Designing a nanobody against ScmD

The target is the SynChlorMet cassette protein ScmD from Marinilabiliaceae, possibly a single domain of it: MDVSLVYRKNERFVEKAIGEEKVLVPLTDNVADMNKVYNLNEVASFIYDAIDGVKSMADLKSVLLENYEVTEEVALNDIKYFITDMVDKGVLSIKS

The starting nanobody, numbered sequentially along its chain, is: EVQLVESGGGLVQAGGSLRLSCVASGITGDPDFMAWYRQPPGNERDWVATIVRTNLQYADSVKGRFTVSRDNAKNTLYLQMNSLEPEDTATYYCWDLWEDIWGQGTLVTVSS

Here is the predicted structure of the unmutated complex.
């Protein structure tokens, strides 16, 4: 049984694409806090865009492998690093 | 090689409390993303709680009753379970993201 967690985005963060990268900006009372922005590089931005509240970590791995020339090990580690960092920062949460 | 060993399960009356432990051994990295799951008899494993560094998340069904904590000096993850209900009856497992491994599980039975 695949027990991979499914993740959802915190709506408190708005995103702004900058080329292939992305900036996440937290909102408080609909006001952007530009002192607490998070930058996502190209690969992180791609993973973030793939998160839809339905895809598991295994699904995210498959999507990454279809779009990048990387090994399964590298793809999975990239996703683990990204997910860990985003959950720690409150950008993502577990959708039980 | 990393191993996870759960303990602390047992029989408890409804309204009671238990504290589960998950000891990690064979460390190759810092296990900064761990979770508790449970498998009720005849059912699939359900997510219970997650600790990511200091960020804690809980399933709605256990929020306010269960608390996760970690003792890094002992490489031990804890699940404090209070106000237990018969529907909390399950085998409880800890899981580590980085090694993608499970413990053997510890059985919790809550009698009405």
């Amino acid at each position: 049984m695949d027990v991979s967690l499914v993740y959802r985005k915190n709506e408190r963060f708005v995103e702004k694409a900058i080329g292939e990268e992305k900036v996440l900006v937290p909102l408080t009372d609909n006001v952007a806090d530009m002192n607490k922005v998070y930058n996502l590089n190209e690969v992180a931005s791609f993973i973030y865009d793939a998160i839809d509240g339905v895809k598991s970590m295994a699904d995210l791995k498959s999507v990454l492998l279809e779009n990048y020339e990387v090994t399964e090990e590298v793809a999975l580690n990239d996703i683990k690093y990204f997910i860990t960092d985003m959950v720690d920062k409150g950008v993502l949460s577990i959708k039980s | 090689e990393v191993q996870l060993v759960e303990s602390g399960g047992g029989l408890v009356q409804a309204g009671g409390s238990l504290r589960l432990s998950c000891v990690a051994s064979g460390i190759t990295g810092d296990p900064d993303f761990m979770a508790w799951y449970r498998q009720p008899p005849g059912n699939e494993r359900d997510w219970v709680a997650t600790i990511v560094r200091t960020n804690l998340q809980y399933a709605d069904s256990v929020k306010g009753r269960f608390t996760v904590s970690r003792d890094n000096a002992k490489n031990t993850l804890y699940l404090q379970m209070n106000s237990l209900e018969p529907e909390d009856t399950a085998t409880y497992y800890c899981w580590d993201l980085w090694e993608d491994i499970w413990g053997q599980g510890t059985l919790v039975t809550v009698s009405s």

All structures and binding outcomes here are computed predictions, and none has been measured.

1. Suppose we swap in V52A/W98F. Would that be an upgrade for binding? Yes, a predicted upgrade, and both changes are carried forward. In the binder's CDR3, Phe98 keeps the tryptophan's packing against target Lys80 and Tyr81 and its backbone hydrogen bond to Lys80. In CDR2, Val52 touches the target's helical Thr84, Val87 and Asp88, whereas Ala52 touches only Val87. Its neighbors gain, however: Arg53 reaches target Thr84, and Thr54 hydrogen-bonds to Asp88. The smaller alanine may let the loop settle closer, though either change could account for the improvement.

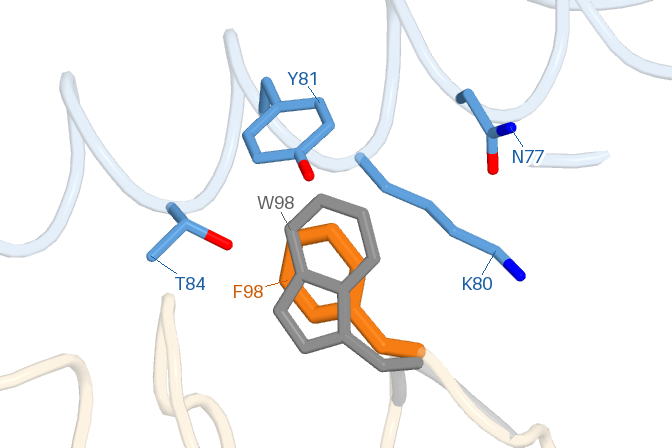
W98F beside Asn77, Lys80, Tyr81 and Thr84, with the old side chain in gray, the new one in orange and target residues in blue. Throughout, dashed lines are the polar contacts of just the one model drawn; some don't hold up in repeat predictions, and the text doesn't count them.

2. Does F98L increase binding, decrease it or leave it unchanged? Predicted binding decreases sharply, and no reliable complex emerges. The binder's Phe98 lies against target Lys80 and Tyr81, as tryptophan does in the starting design. Leucine is also hydrophobic, but it lacks a flat face, so this patch probably needs an aromatic ring. We keep Phe98.

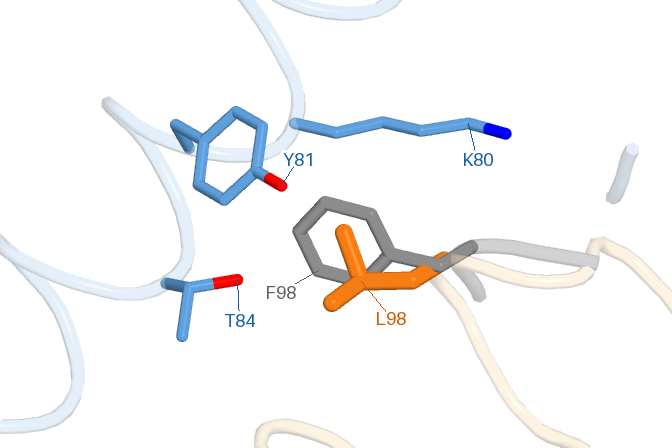
F98L with target Lys80, Tyr81 and Thr84.

3. Can we order T54Q/N55D without worrying about losing binding? No, binding is expected to drop steeply, and the model cannot place the binder with confidence. In the best design so far, both CDR2 residues meet target Asp88, Thr54 through hydrogen bonds and Asn55 through packing. Glutamine may be too long to replace the threonine, and aspartate brings a negative charge toward another. We cannot tell which matters more, and we keep neither.

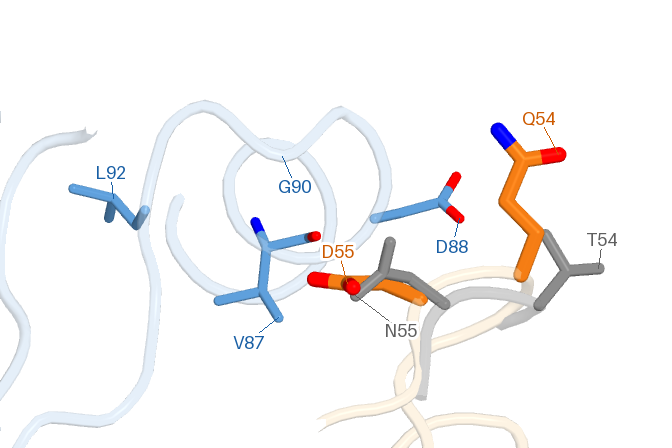
T54Q/N55D laid onto the earlier design's pose, with target Val87, Asp88, Gly90 and Leu92.

4. Could Q57M strengthen the binder's hold on the target? No, it likely weakens it greatly, leaving no convincing pose. Gln57, in the binder's CDR2, rests on the target's strand residue Ser93 and hydrogen-bonds to the backbone of Leu92 and Ile94. Methionine offers similar length without the polar tip, which suggests that this exposed stretch of backbone prefers a polar neighbor. Gln57 stays.

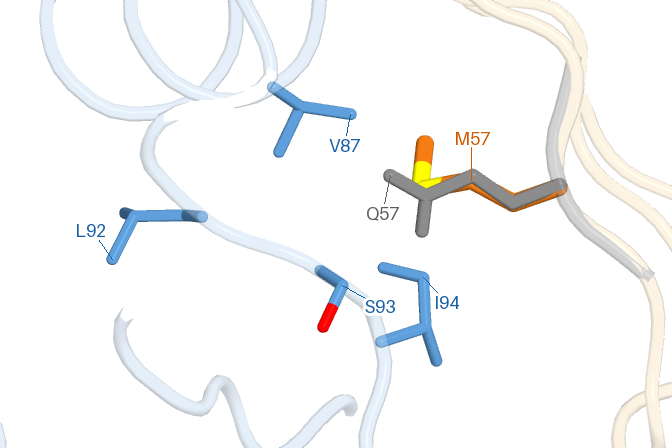
Q57M laid onto the earlier design's pose, with target Val87, Leu92, Ser93 and Ile94.

5. How would you rate T54D/L97Q? Harmful to predicted binding, so we set it aside. The binder's Asp54 retains the backbone hydrogen bond to target Asp88 but loses threonine's side-chain bond, and it puts like charges together. In CDR3, Gln97 still contacts target Lys80 and adds a hydrogen bond to Thr84, yet gives up leucine's packing on Met57. The new bond apparently cannot pay for what the pair loses.

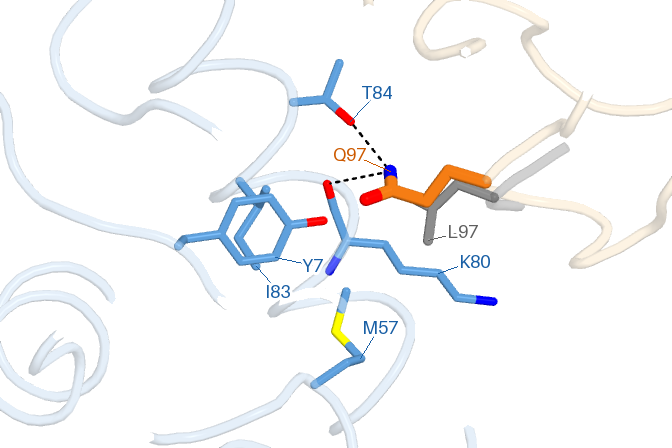
L97Q with target Tyr7, Met57, Lys80, Ile83 and Thr84.

6. Would swapping in D32S/T50L be an upgrade? No, the prediction is more of a wash. Position 32 in the binder's CDR1 only grazes target Thr84, whether it holds aspartate or serine. In CDR2, Leu50 packs against target Ile94 just as threonine does, so the larger hydrophobic group finds no new partner. Binder Asn55 picks up a hydrogen bond to the backbone of target Val87, without evident benefit. The best design so far stands.

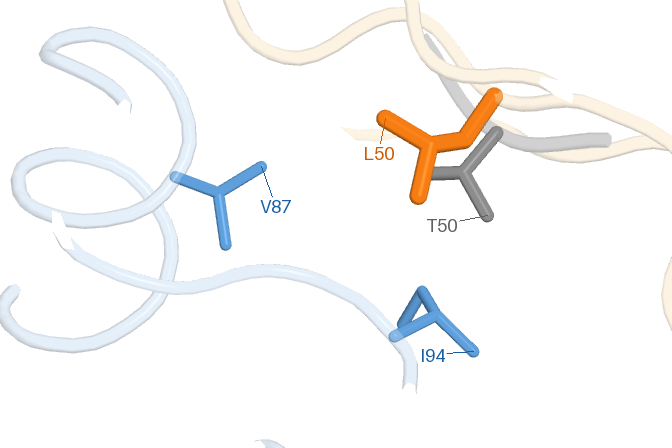
T50L with target Val87 and Ile94.

7. With D32L/Q57E, does binding rise, fall or stay level? It stays about level in the model, and we adopt neither change. The binder's Leu32 now packs against target Tyr81, while Glu57 remains on Ser93 but loses glutamine's hydrogen bonds to the backbone of Leu92 and Ile94. Asn55 again bonds to target Val87. Gains may offset losses here. Since methionine at 57 fares so much worse, polarity may matter more than those particular bonds.

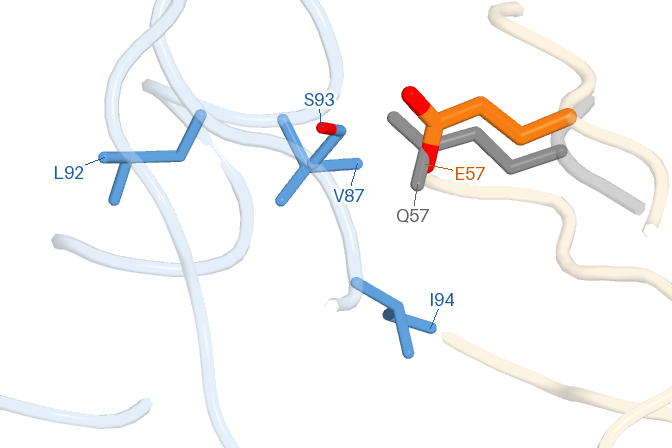
Q57E with target Val87, Leu92, Ser93 and Ile94.

8. Is L97Y/F98W safe to order if we want to preserve binding? No, computed binding drops. The binder's Tyr97 adds target Tyr7 and Ile83 to leucine's partners, Met57 and Lys80, but loses the backbone hydrogen bond to Lys80. Trp98 makes the same contacts as phenylalanine. Elsewhere, binder Trp47 and Gln57 lose their contacts with target Ile94, although Trp95 reaches it and Asn55 bonds to Val87. The added bulk in CDR3 may shift the binder out of its preferred seat, so we keep Leu97 and Phe98.

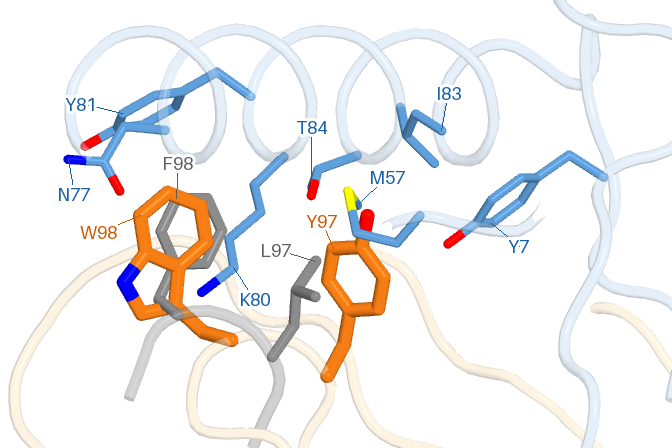
L97Y/F98W with target Tyr7, Met57, Lys80, Tyr81, Ile83 and Thr84.

9. Could R53G/L97S boost affinity? No, predicted affinity falls a long way, and no dependable pose is found. The binder's Arg53 packs on the target helix and forms salt bridges with Asp85 and Asp88, which glycine cannot do. Serine at 97 removes most of the hydrophobic surface that meets target Met57 and Lys80. Either loss could be decisive, and both original residues stay.

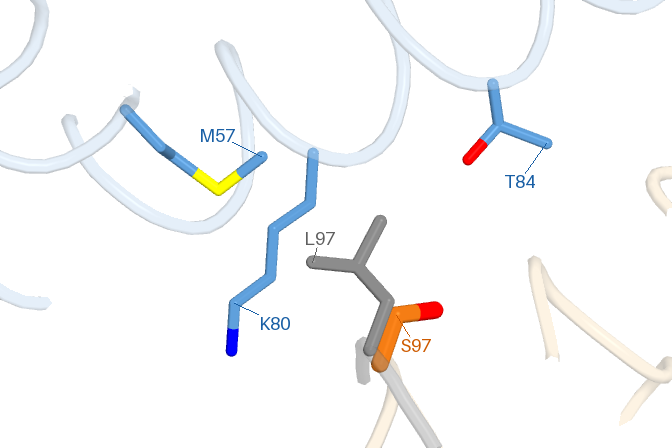
L97S laid onto the earlier design's pose, with target Met57, Lys80 and Thr84.

10. What rating would you give P31N/D100E? Beneficial, according to the prediction, and this becomes the best design so far. In the binder's CDR3, Asp100 has no consistent target contact, but Glu100 packs against target Lys80 and forms a salt bridge with it. The extra methylene plausibly brings the charge within reach. Binder Asn55 also bonds to the backbone of target Val87, and Trp95 touches Val3. Neither proline nor asparagine at 31 holds a contact, though an indirect effect on CDR1 remains possible.

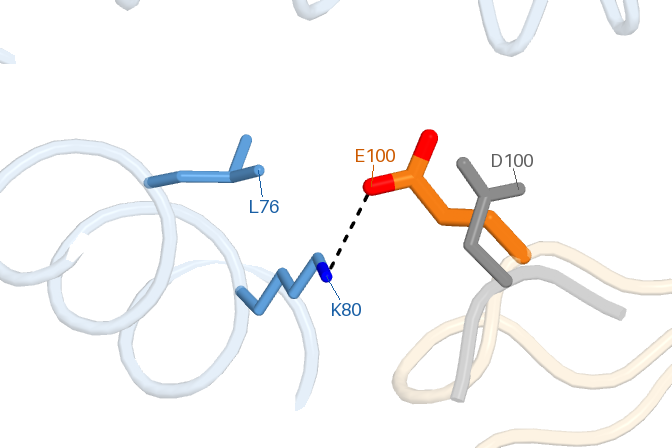
D100E with target Leu76 and Lys80.

11. Suppose we try T54S alone. Is that an upgrade? No, it is a modelled downgrade. The binder's Ser54 preserves both the backbone and side-chain hydrogen bonds to target Asp88. Yet Ala52 loses its packing on that aspartate and Asn55 its backbone bond to it, even as Leu97 regains target Met57. Threonine's methyl group may help hold CDR2 in shape, so a hydroxyl alone seems insufficient. We keep Thr54.

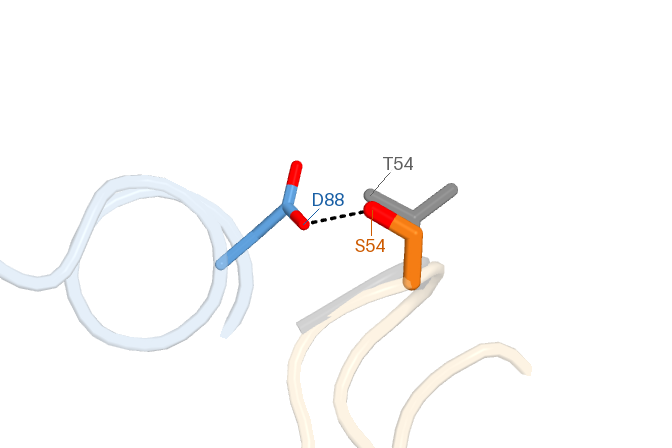
T54S with target Asp88.

12. Would you class binding with L97R/F98D as increased, decreased or unchanged? Greatly decreased in the prediction, with no trustworthy arrangement of the two proteins. The binder's Leu97 and Phe98 both pack against target Lys80, and Phe98 also covers Tyr81. Aspartate might seem a good partner for lysine, but it removes the ring, while arginine adds a positive charge near that same lysine. This patch appears to favor nonpolar packing, and we discard the pair.

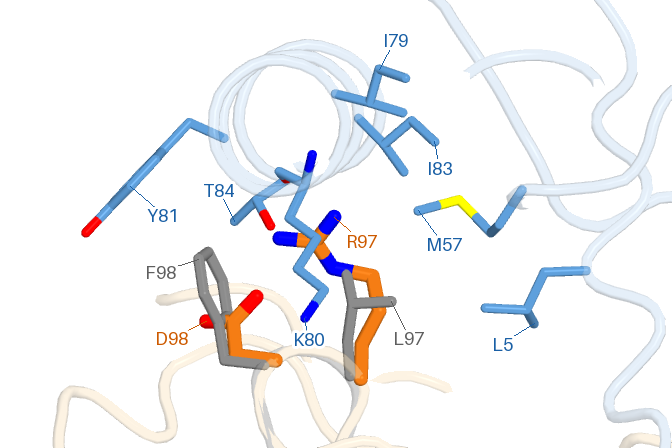
L97R/F98D laid onto the earlier design's pose, with target Met57, Lys80, Tyr81, Ile83 and Thr84.

13. Can we order N31V/T54V and count on keeping our binding? No, a large loss is predicted, so neither change is kept. The binder's position 31 still has no lasting target contact. Val54 has threonine's shape without its hydroxyl, and only the backbone hydrogen bond to target Asp88 survives there. Binder Arg53 gains a backbone bond to Asp88 but stops packing on it and on Thr84, and Ala52 leaves Val87. Read alongside the serine result, this suggests that position 54 needs both hydroxyl and methyl, although Val31 may contribute to the loss.

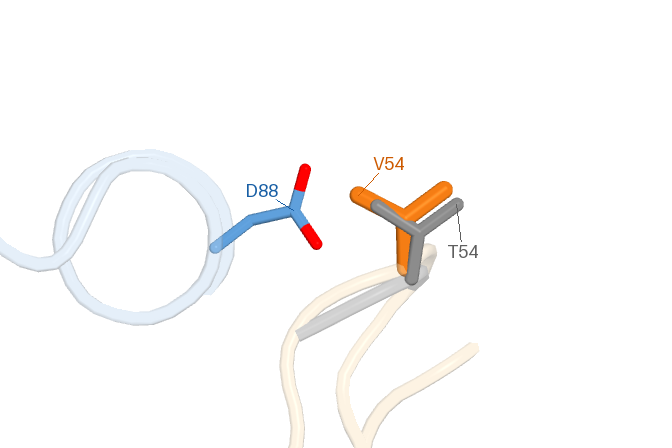
T54V with target Asp88.

14. Could F33Y boost binding? Yes, the model expects it to, and we carry it forward. In the binder's CDR1, Tyr33 retains phenylalanine's packing on target Thr84 and Val87, and now also packs against and hydrogen-bonds to Tyr7 on a target strand. Binder Trp47, Leu97 and Glu100 gain contacts with target Ser96, Met57 and Met1, respectively. This single change earns the credit, probably because it adds a polar link while preserving the ring.

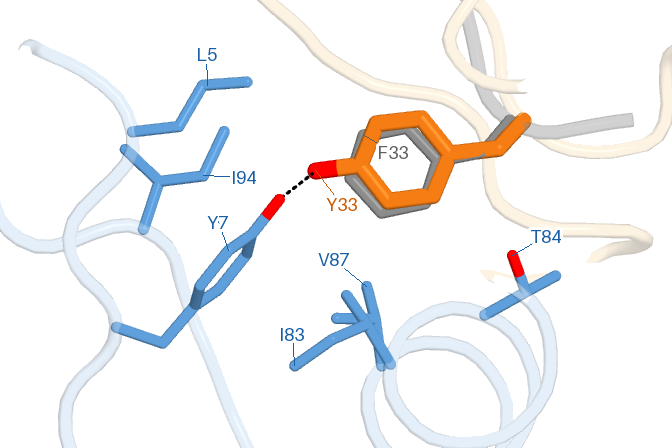
F33Y with target Leu5, Tyr7, Ile83, Thr84, Val87 and Ile94.

15. How does D32P/M34R rate? Most likely neutral for predicted binding. The binder's Pro32 packs on target Thr84, which aspartate only brushes, and neither methionine nor arginine at 34 engages the target consistently. Binder Gln57 gains contact with target Val87, but Asp30 loses its hydrogen bond and packing with Tyr81, and Tyr33 its packing on Tyr7. These shifts seem to cancel, and the best design so far is unchanged.

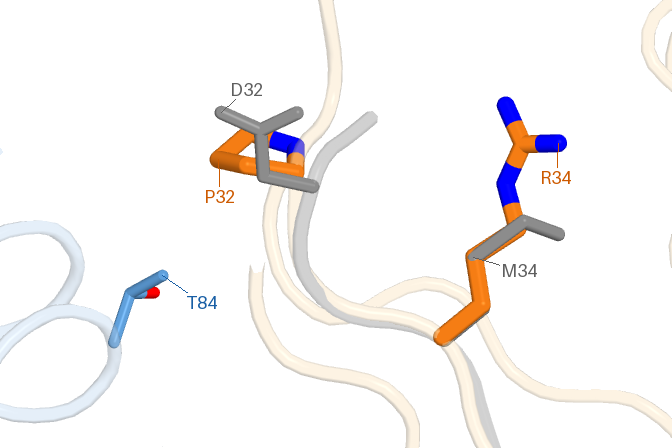
D32P/M34R with target Thr84.

16. Suppose we swap in Y33T/N55D. Would binding be upgraded? No, the prediction is a severe downgrade, without a credible bound pose. Threonine at the binder's position 33 has a hydroxyl, but lacks the ring that spans target Tyr7, Thr84 and Val87. Asn55 hydrogen-bonds to the backbone of target Val87 and lies against Asp88, where aspartate would probably be repelled. Both variants carrying Asp55 fare very poorly, though each includes another change. We keep Tyr33 and Asn55.

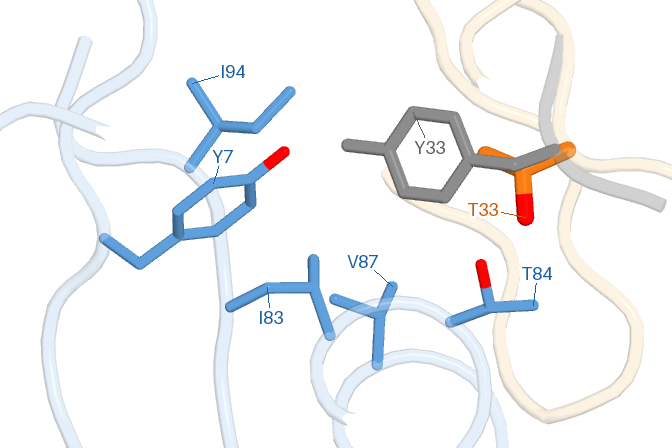
Y33T laid onto the earlier design's pose, with target Tyr7, Ile83, Thr84, Val87 and Ile94.

The best design overall comes from step 14 and carries P31N/F33Y/V52A/W98F/D100E. Its predicted binding is far better than that of the starting design, although confidence in the modelled interface is only moderate.

Its sequence is: EVQLVESGGGLVQAGGSLRLSCVASGITGDNDYMAWYRQPPGNERDWVATIARTNLQYADSVKGRFTVSRDNAKNTLYLQMNSLEPEDTATYYCWDLFEEIWGQGTLVTVSS

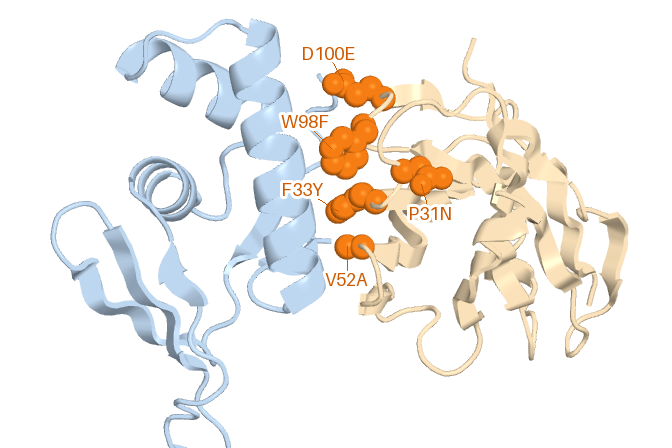
The whole final complex, with the target in pale blue, the binder in pale orange and the side chains that differ from the start as orange spheres.

So what does this target want? The predictions favor a binder that covers the helix from Lys80 to Asp88 and matches its charges at both ends. At the Lys80 end, they favor an aromatic ring at binder position 98, a medium-sized hydrophobic residue such as leucine at 97, and a glutamate at 100 long enough to reach the lysine. At the acidic end, they favor a small residue at 52, arginine at 53 for target Asp85 and Asp88, threonine at 54 and a neutral asparagine at 55. Tyrosine at binder position 33 links the helix to target Tyr7, while a polar residue at 57 suits the strand around Ser93 and Ile94.

The predictions disfavor removing the rings at binder positions 33 and 98, placing negative charge beside target Asp88, using methionine at 57, or replacing Thr54 even with a close relative. Every variant that replaces Leu97 also does worse, while binder positions 32, 34 and 50 appear tolerant but offer no gain. Only the preferences for Tyr33, Thr54, Gln57 and Phe98 are tested by single changes, so the rest, drawn from paired changes, are less certain.